Edits to a nanobody interface on an oxidized purine nucleoside triphosphate hydrolase from the DPANN group

The most distinctive residue of this site was a tyrosine in a strand of the target, flanked by lysines on one side and an aspartate on the other, so that aromatic, positive and negative surfaces lay within a few residues of each other. The target was an oxidized purine nucleoside triphosphate hydrolase from the DPANN group, and the binder was a nanobody. Everything reported here, structures and outcomes alike, was computed from a model's own estimate of the interface; nothing was measured. Both chains are numbered sequentially from their first residue.

Target sequence: MREATLCLLVHKDARKVLLGMKKRGFGKGNYNGFGGGREEGESFEEATIRELQEEIDVKTNAKDLYKVGSFRFYFPVKKENNHLVQVYLAERWEGTPKESEEMAPKWFDFEKIPYDKMWDADKYWLPLIMKGKKIDAEFFFDHDNKSIKKYDLKELDWFSHQTFIY

Starting nanobody, the first parent sequence: QVQLVESGGGVVQAGGSLRLSCAASGSPKKPRFVAWYRQAPGNVRRLVAAINSKNKIVNYEDSVRGRFTISRDNAENTVSLQMNSLKPEDTAIYYCNVDFKDEDDGWLFISWGQGTQVTVSS

Predicted starting complex, target first:
């Protein structure tokens, strides 16, 4: 199973989230959070920090990353694309998000997230994370590799400490 | 198997209103997630509005916000989409979509209706 990260930059007081329009490659034409594959010898937090710098020129620290999700994505037609994705929130960072060759960043109000221009799975989990939930989930794609056929989603009932406190 | 039947589509002038309804049968279970999608000619099917009933979260596509209202009636197990101030770009086949829990394995399966045509003339 491929291992990847996804990070959402949030202005909590303004109720805005930063998403990026994917300019090329897998998922081109969709808005998404920022992230990519975990490299050998990296933690998921280290991969998150690296990808934020690469995709939008933003510097973060592990202490400012809050793990909010752990997702397994299954592609029954293309099992080589099966992914484990760890999802983080960041409320603090250094730098101003910049467009790169990979991503064009844009701020969205929580109530105006463009789910119709995102991966089909995102409408099941992202609204819950925006309301402060932690999500453990599995998603099975249909044969088109785009629609969700079935899923299992568990919401956490209690709020844990920040990731680096563990 | 859950069967979904959409109704309420038709032809309407720009600025008019329509109310779409979606009735579910074949299971007494209450779905957790309910949504409307639309597919314009030559385009992919896209989300219009959704309700996550457990957390009472409602989401809308930006172009319909303030004009469309999604609602559900748990007692009658129906989902509705009130569409006001209709525009020609709202012309599409509208599909309802719900999840249902499989009692045997606990997975939430996605069920789709057959669709209802909405045509908005200028």
């Amino acid at each position: 199973m491929r291992e990847a990260t996804l990070c959402l930059l949030v202005h909590k007081d303004a109720r805005k989230v930063l998403l990026g329009m994917k300019k090329r490659g897998f998922g081109k034409g969709n808005y998404n959070g920022f992230g990519g594959g975990r490299e050998e010898g990296e933690s998921f937090e280290e991969a998150t920090i690296r990808e934020l710098q690469e995709e939008i020129d933003v510097k973060t620290n592990a202490k400012d990353l809050y793990k909010v999700g752990s997702f397994r994505f299954y592609f029954p037609v293309k099992k080589e694309n099966n992914h484990l994705v760890q999802v983080y929130l960041a409320e603090r960072w250094e730098g101003t998000p910049k467009e790169s060759e990979e991503m064009a960043p844009k701020w969205f109000d929580f109530e105006k997230i463009p789910y119709d221009k995102m991966w089909d799975a995102d409408k099941y989990w992202l609204p819950l994370i925006m309301k402060g939930k932690k999500i453990d989930a599995e998603f099975f794609f249909d044969h088109d590799n785009k629609s969700i056929k079935k899923y299992d989603l568990k919401e956490l009932d209690w709020f844990s400490h920040q990731t680096f406190i563990y | 198997q859950v069967q979904l039947v959409e109704s309420g589509g038709g032809v309407v002038q720009a600025g008019g209103s329509l109310r779409l309804s979606c009735a579910a049968s074949g299971s007494p279970k209450k779905p957790r997630f309910v949504a409307w999608y639309r597919q314009a000619p030559g385009n992919v099917r896209r989300l219009v509005a959704a309700i996550n009933s457990k957390n009472k979260i409602v989401n809308y596509e930006d172009s319909v916000r303030g004009r469309f209202t999604i609602s559900r009636d748990n007692a009658e197990n129906t989902v509705s989409l009130q569409m006001n101030s209709l525009k020609p770009e709202d012309t599409a086949i509208y599909y309802c979509n719900v999840d249902f829990k499989d009692e045997d394995d606990g997975w939430l399966f996605i069920s789709w209706g057959q669709g209802t045509q909405v045509t908005v003339s200028s």

The tyrosine was target Tyr151. In the predicted complex, the third CDR of the nanobody lay along its strand: binder Leu108 and Ile110 made backbone hydrogen bonds with target Tyr151 and Lys149, while binder Trp107 covered Glu138, Phe140 and the stretch from Lys150 to Asp152. Binder Phe33, in the first CDR, sat against a target helix at Lys123 and Tyr124. The second CDR reached Tyr115 and the helix residues Pro127, Leu128 and Lys131. Each variant below was compared with the parent sequence of the moment, which changed only when a variant ranked above it.

The variant p.Phe33Tyr was far less likely to bind, by the model, and the parent sequence was kept. Phe33 had rested on target Lys123 and Tyr124. With tyrosine, no dependable placement of the binder emerged, so the new contacts cannot be read. The edit kept the aromatic ring and added a hydroxyl, which suggests that this spot did not accommodate the extra polar group.

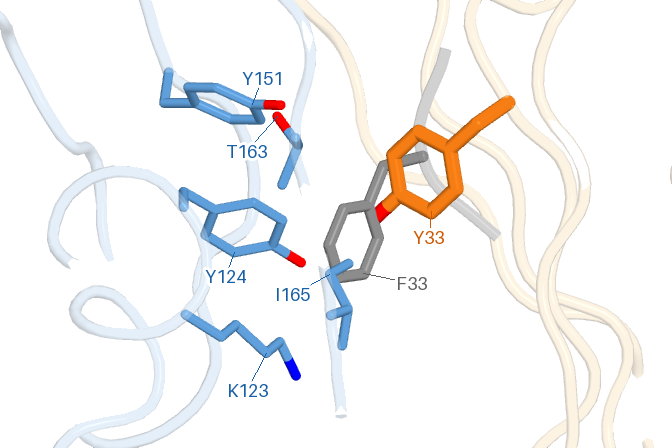
Close-up of p.Phe33Tyr, with the old side chain in gray, the new one in orange and target residues Lys123, Tyr124, Tyr151, Thr163 and Ile165 in blue. Dashes in these pictures mark polar contacts in a single prediction; the text follows the consensus of the predictions, so the two can differ.

The variant p.Leu108Gly was expected to be a far weaker binder, and the parent sequence stayed as it was. Leu108, in the third CDR, had covered target Tyr151 with its side chain and paired with it through the backbone. The model gave no trustworthy position for the glycine variant. Glycine has no side chain to lay against the tyrosine, which probably contributed.

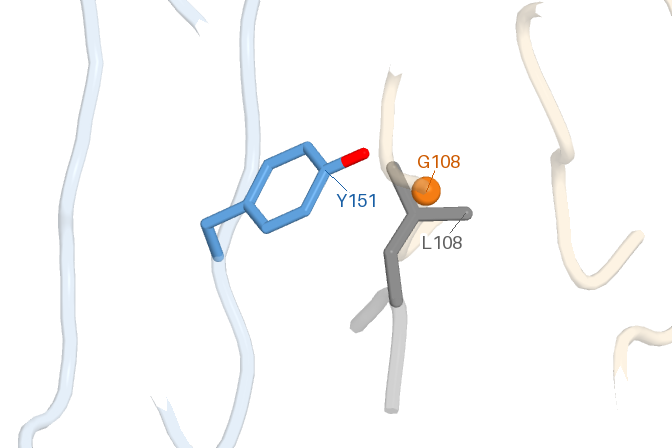
Close-up of p.Leu108Gly beside target Tyr151.

The variant p.Ile110Asp was also predicted to bind far more weakly, leaving the parent sequence in place. Ile110, near the end of the third CDR, had nestled among target Tyr124, Ile148, Lys149 and Tyr151, besides its backbone hydrogen bond with Lys149. The aspartate variant could not be placed with confidence. A likely reason is that a charged group suited these largely nonpolar surroundings poorly, even with a lysine nearby.

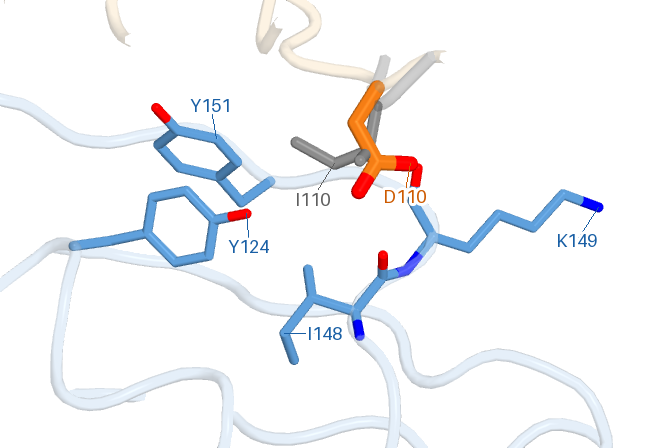
Close-up of p.Ile110Asp, the variant laid onto the earlier design's pose, with target Tyr124, Ile148, Lys149 and Tyr151.

The variant p.Asp99Asn was less likely to bind, by the model, though the drop was smaller, and it was not carried forward. Asp99, in the third CDR, had made a hydrogen bond to target Tyr151. Asparagine kept that bond and even gained packing against the same tyrosine, but the whole binder shifted. Phe33 and Tyr37 of the binder both lost their contacts with target Lys123, and this loss, rather than anything at position 99 itself, may account for the result.

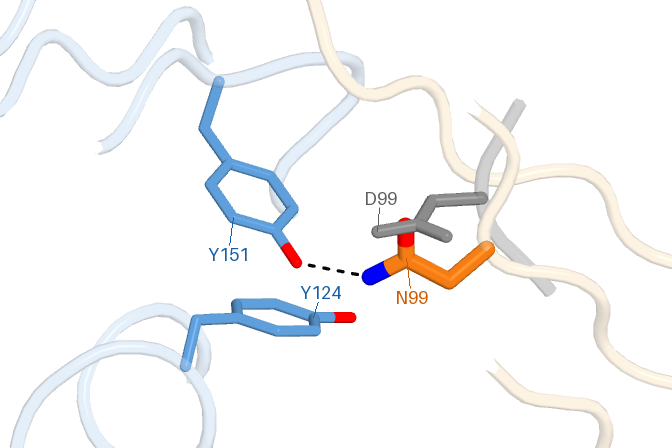
Close-up of p.Asp99Asn with target Tyr124 and Tyr151.

The variant p.Lys56Glu+p.Asp99Ala+p.Gly106Arg was expected to be a far weaker binder, so the parent sequence stood. Lys56, in the second CDR, and Gly106, in the third, had made no steady contact with the target, whereas Asp99 had its hydrogen bond to Tyr151. No reliable pose was found. Alanine cannot make that side-chain bond, which may have mattered, but the three edits came together and none can be blamed alone.

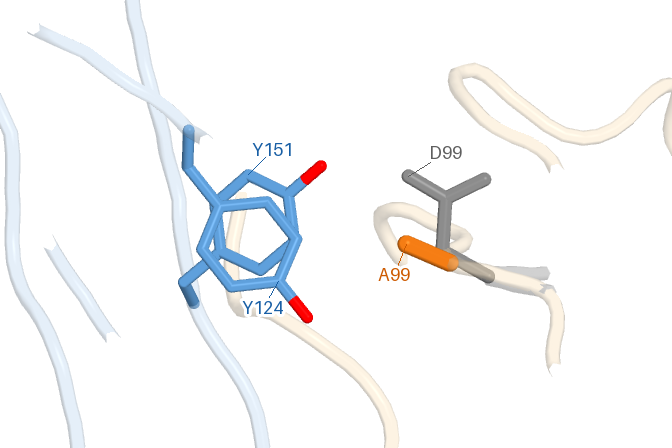
Close-up of p.Asp99Ala, the variant laid onto the earlier design's pose, with target Tyr124 and Tyr151.

The variant p.Ile110Glu was far less likely to bind, by the model, and the parent sequence did not change. The isoleucine's contacts with target Tyr124, Ile148, Lys149 and Tyr151 were replaced by no placement that could be trusted. Glutamate is longer than aspartate but carries the same charge, and the shared outcome fits the idea that charge was unwelcome here.

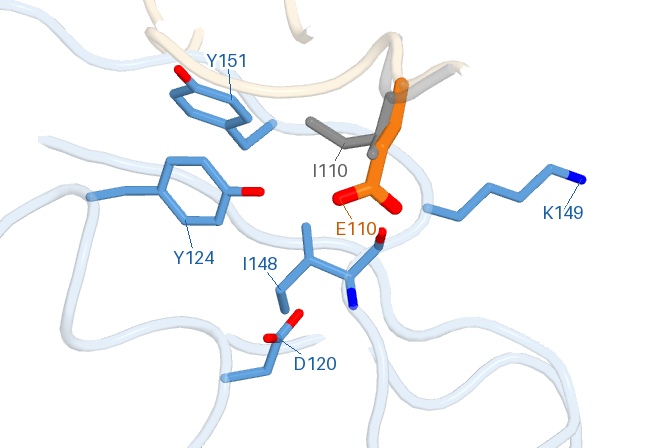
Close-up of p.Ile110Glu, the variant laid onto the earlier design's pose, with target Asp120, Tyr124, Ile148, Lys149 and Tyr151.

The variant p.Arg32Thr+p.Phe33Ile+p.Ile110Lys was predicted to be a far weaker binder and was set aside. Arg32, in the first CDR, had formed a salt bridge with target Glu155, which threonine, being uncharged, cannot do. Phe33 lost its aromatic ring, and Ile110 gave way to a positive charge close to target Lys149. Any of these could have hurt, but the model offered no firm pose and the edits cannot be separated.

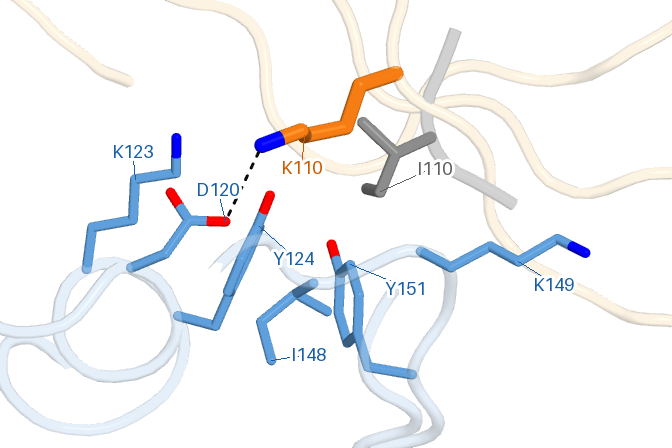
Close-up of p.Ile110Lys with target Asp120, Lys123, Tyr124, Ile148, Lys149 and Tyr151.

The variant p.Phe33Glu was expected to bind far more weakly, and the parent sequence remained. The phenylalanine's contact with target Lys123 and Tyr124 had no readable successor, because the binder could not be placed confidently. A negative charge might have been expected to pair with Lys123; the result suggests that this could not make up for the lost aromatic, nonpolar surface.

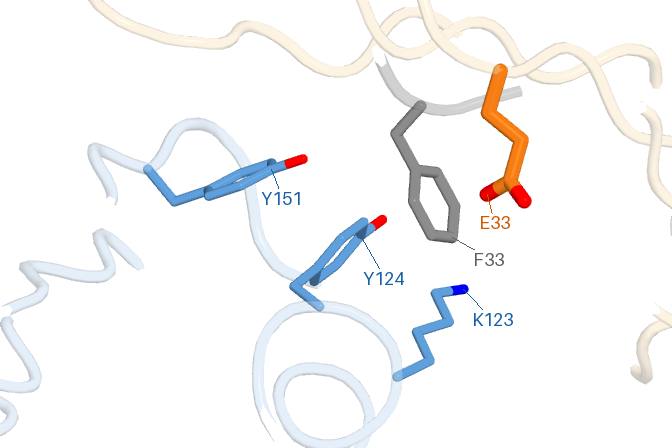
Close-up of p.Phe33Glu with target Lys123, Tyr124 and Tyr151.

The variant p.Ile110Tyr was less likely to bind, by the model, a plain loss rather than a very large one, and the parent sequence was retained. Tyrosine did not occupy the isoleucine's place. The binder adopted a different pose, in which Tyr110 lay against target Arg72 and His161 and made a hydrogen bond to Asp136. The larger side chain was probably too big for the original spot.

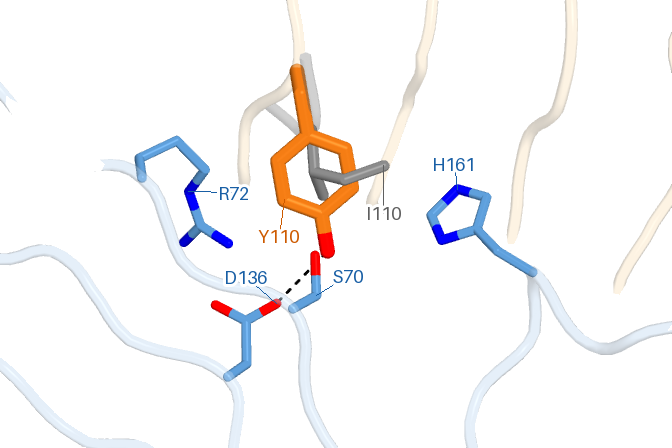
Close-up of p.Ile110Tyr, the old binder laid onto the new pose, with target Ser70, Arg72, Asp136 and His161.

The variant p.Phe33Pro+p.Asn55Gly+p.Leu108Thr was expected to be a far weaker binder, and none of its edits was adopted. Before the change, Phe33 had covered target Lys123 and Tyr124, Asn55 had touched Leu128 and made a hydrogen bond to Glu155, and Leu108 had covered Tyr151. All three replacements reduced nonpolar surface or removed a side chain, which may explain the missing pose, but their separate effects are unknown.

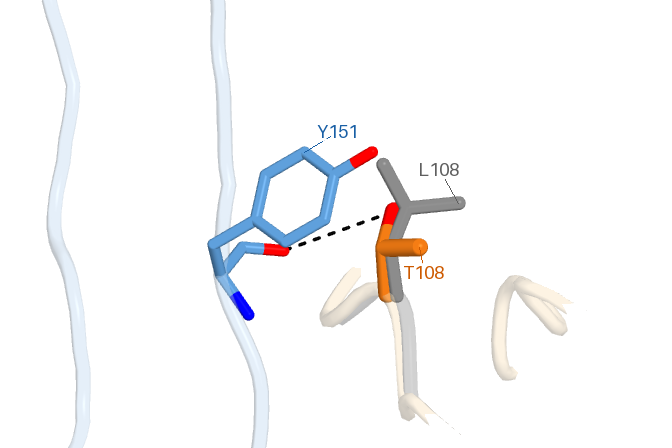
Close-up of p.Leu108Thr beside target Tyr151.

The variant p.Phe33Val was far less likely to bind, by the model, and the parent sequence was left alone. Valine is nonpolar like phenylalanine, yet smaller and without a ring, and no credible placement against target Lys123 and Tyr124 resulted. Being nonpolar was apparently not enough at this position; the size and aromatic face of phenylalanine seemed to be needed as well.

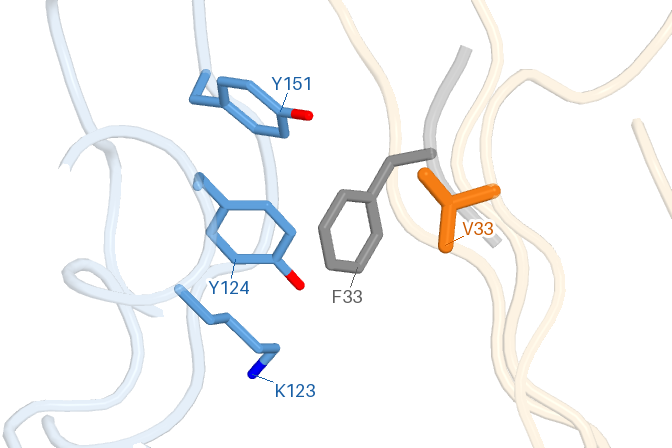
Close-up of p.Phe33Val with target Lys123, Tyr124 and Tyr151.

The variant p.Lys56Glu+p.Gly106Arg+p.Ile110Val was predicted to be a far stronger binder and became the new parent sequence, carrying all three edits. Glu56 formed a salt bridge with target Lys131, and Arg106 formed salt bridges with Glu138 and Asp152, where the earlier residues had made no steady contact. Val110 kept the backbone bond with Lys149 and the packing on Ile148, Lys149 and Tyr151, though not on Tyr124. Binder Arg32 gained hydrogen bonds to Tyr151 and the backbone of Tyr124, while Ile57 lost its contacts with the helix. The new charge pairs plausibly helped, but the credit is shared. The same edits at 56 and 106 had failed alongside p.Asp99Ala, so their benefit depended on what accompanied them.

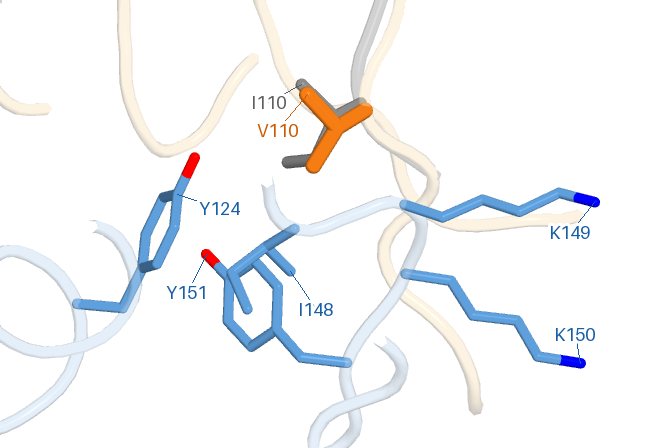
Close-up of p.Ile110Val with target Tyr124, Ile148, Lys149, Lys150 and Tyr151.

The variant p.Glu56Ala+p.Asn59Val+p.Trp107Ile was expected to bind about as well as the parent sequence, which was kept. Ala56 lost the salt bridge with target Lys131, Val59 kept its packing on Tyr115 but not the hydrogen bonds to Asp116 and the Tyr115 backbone, and Ile107 touched only Lys150 and Asp152. Arg32 lost its new bonds, and Arg106 its bridge to Glu138. Against this, Asn55 regained Leu128 and Glu155, and Ile57 regained Pro127, which may have balanced the losses.

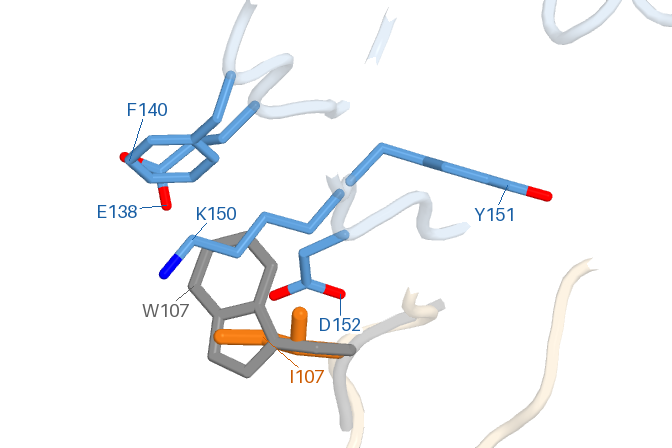
Close-up of p.Trp107Ile with target Glu138, Phe140, Lys150, Tyr151 and Asp152.

The variant p.Trp107Tyr was, by the model, neither more nor less likely to bind, and the parent sequence stayed. Tyr107 still covered target Phe140, Lys150, Tyr151 and Asp152, and exchanged packing on Glu138 for a hydrogen bond to it. Arg106 gained packing on Asp152 while Arg32 lost its hydrogen bonds. A second aromatic residue evidently served much as the first had.

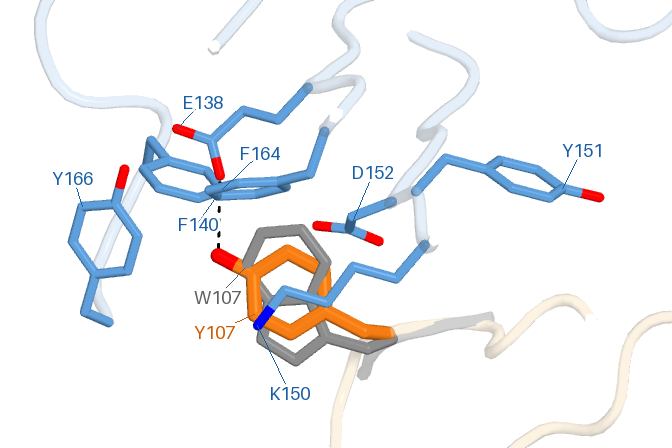
Close-up of p.Trp107Tyr with target Glu138, Phe140, Lys150, Tyr151, Asp152, Phe164 and Tyr166.

The variant p.Val58Thr was predicted to be a weaker binder, and the edit was dropped. Val58, in the second CDR, had packed against target Tyr115; threonine, similar in size but more polar, hardly met it. Arg32 again lost its hydrogen bonds, but the same loss had accompanied unchanged predictions in the two preceding variants, so the weakened nonpolar contact with Tyr115 is the likelier reason.

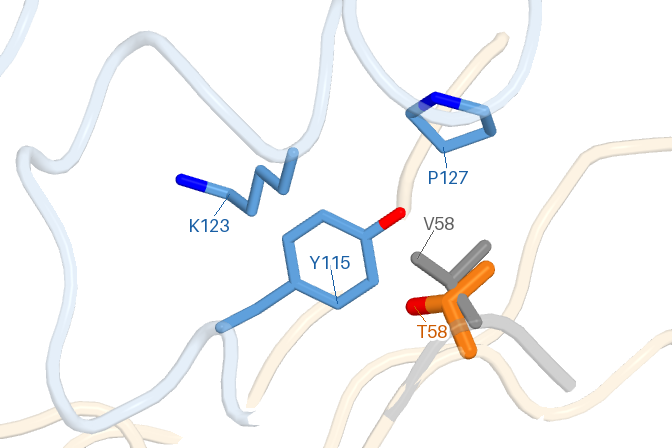
Close-up of p.Val58Thr with target Tyr115, Lys123 and Pro127.

The variant p.Val34Met was more likely to bind, by the model, a plain gain, and it became the parent sequence. Residue 34, in the first CDR, had no steady contact with the target either before or after the edit. The only recorded gain was packing of binder Arg106 on target Asp152, which had also appeared with Tyr107 without any benefit. The contacts therefore do not explain the improvement.

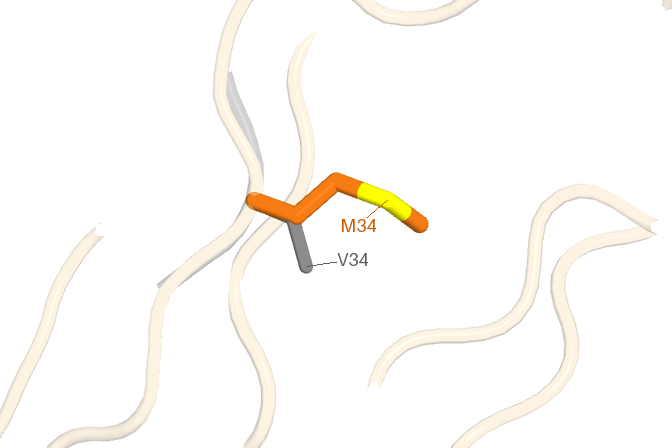
Close-up of p.Val34Met, where no target residue is close enough to be drawn.

The best-ranked design was thus p.Val34Met+p.Lys56Glu+p.Gly106Arg+p.Ile110Val, expected to be a far stronger binder than the starting nanobody.

Final sequence: QVQLVESGGGVVQAGGSLRLSCAASGSPKKPRFMAWYRQAPGNVRRLVAAINSKNEIVNYEDSVRGRFTISRDNAENTVSLQMNSLKPEDTAIYYCNVDFKDEDDRWLFVSWGQGTQVTVSS

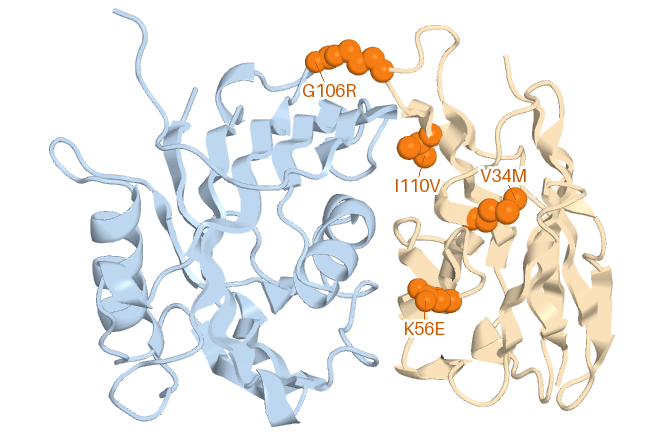
The whole final complex, with the target in pale blue, the binder in pale orange and the side chains that differ from the start as orange spheres.

Taken together, the predictions favored a binder that laid its third CDR along the target strand around Tyr151 and set an aromatic residue on the helix at Lys123 and Tyr124. Position 33 called for phenylalanine: tyrosine, glutamate and valine each failed alone, and isoleucine and proline failed in combinations. Position 110 favored a compact, nonpolar side chain. Aspartate and glutamate were strongly disfavored, lysine failed only in company, tyrosine displaced the binder, and valine succeeded as part of a trio. Leucine was best kept at 108, since glycine failed alone and threonine in a combination. Aspartate was preferred at 99, where asparagine weakened the prediction and alanine was tested only with other edits.

Charge appeared useful at the edges, with glutamate at 56 facing target Lys131 and arginine at 106 facing Glu138 and Asp152. Neither was tested alone, and glutamate at 56 could be lost within a trio at no net cost. Valine at 58 suited target Tyr115 better than threonine did. Position 107 was more forgiving, accepting tyrosine alone and isoleucine in a combination, while methionine at 34 helped for reasons the contacts leave open. The predictions advise against placing charge at 33 or 110, removing the side chain at 108, or trading the nonpolar contact at 58 for a polar one.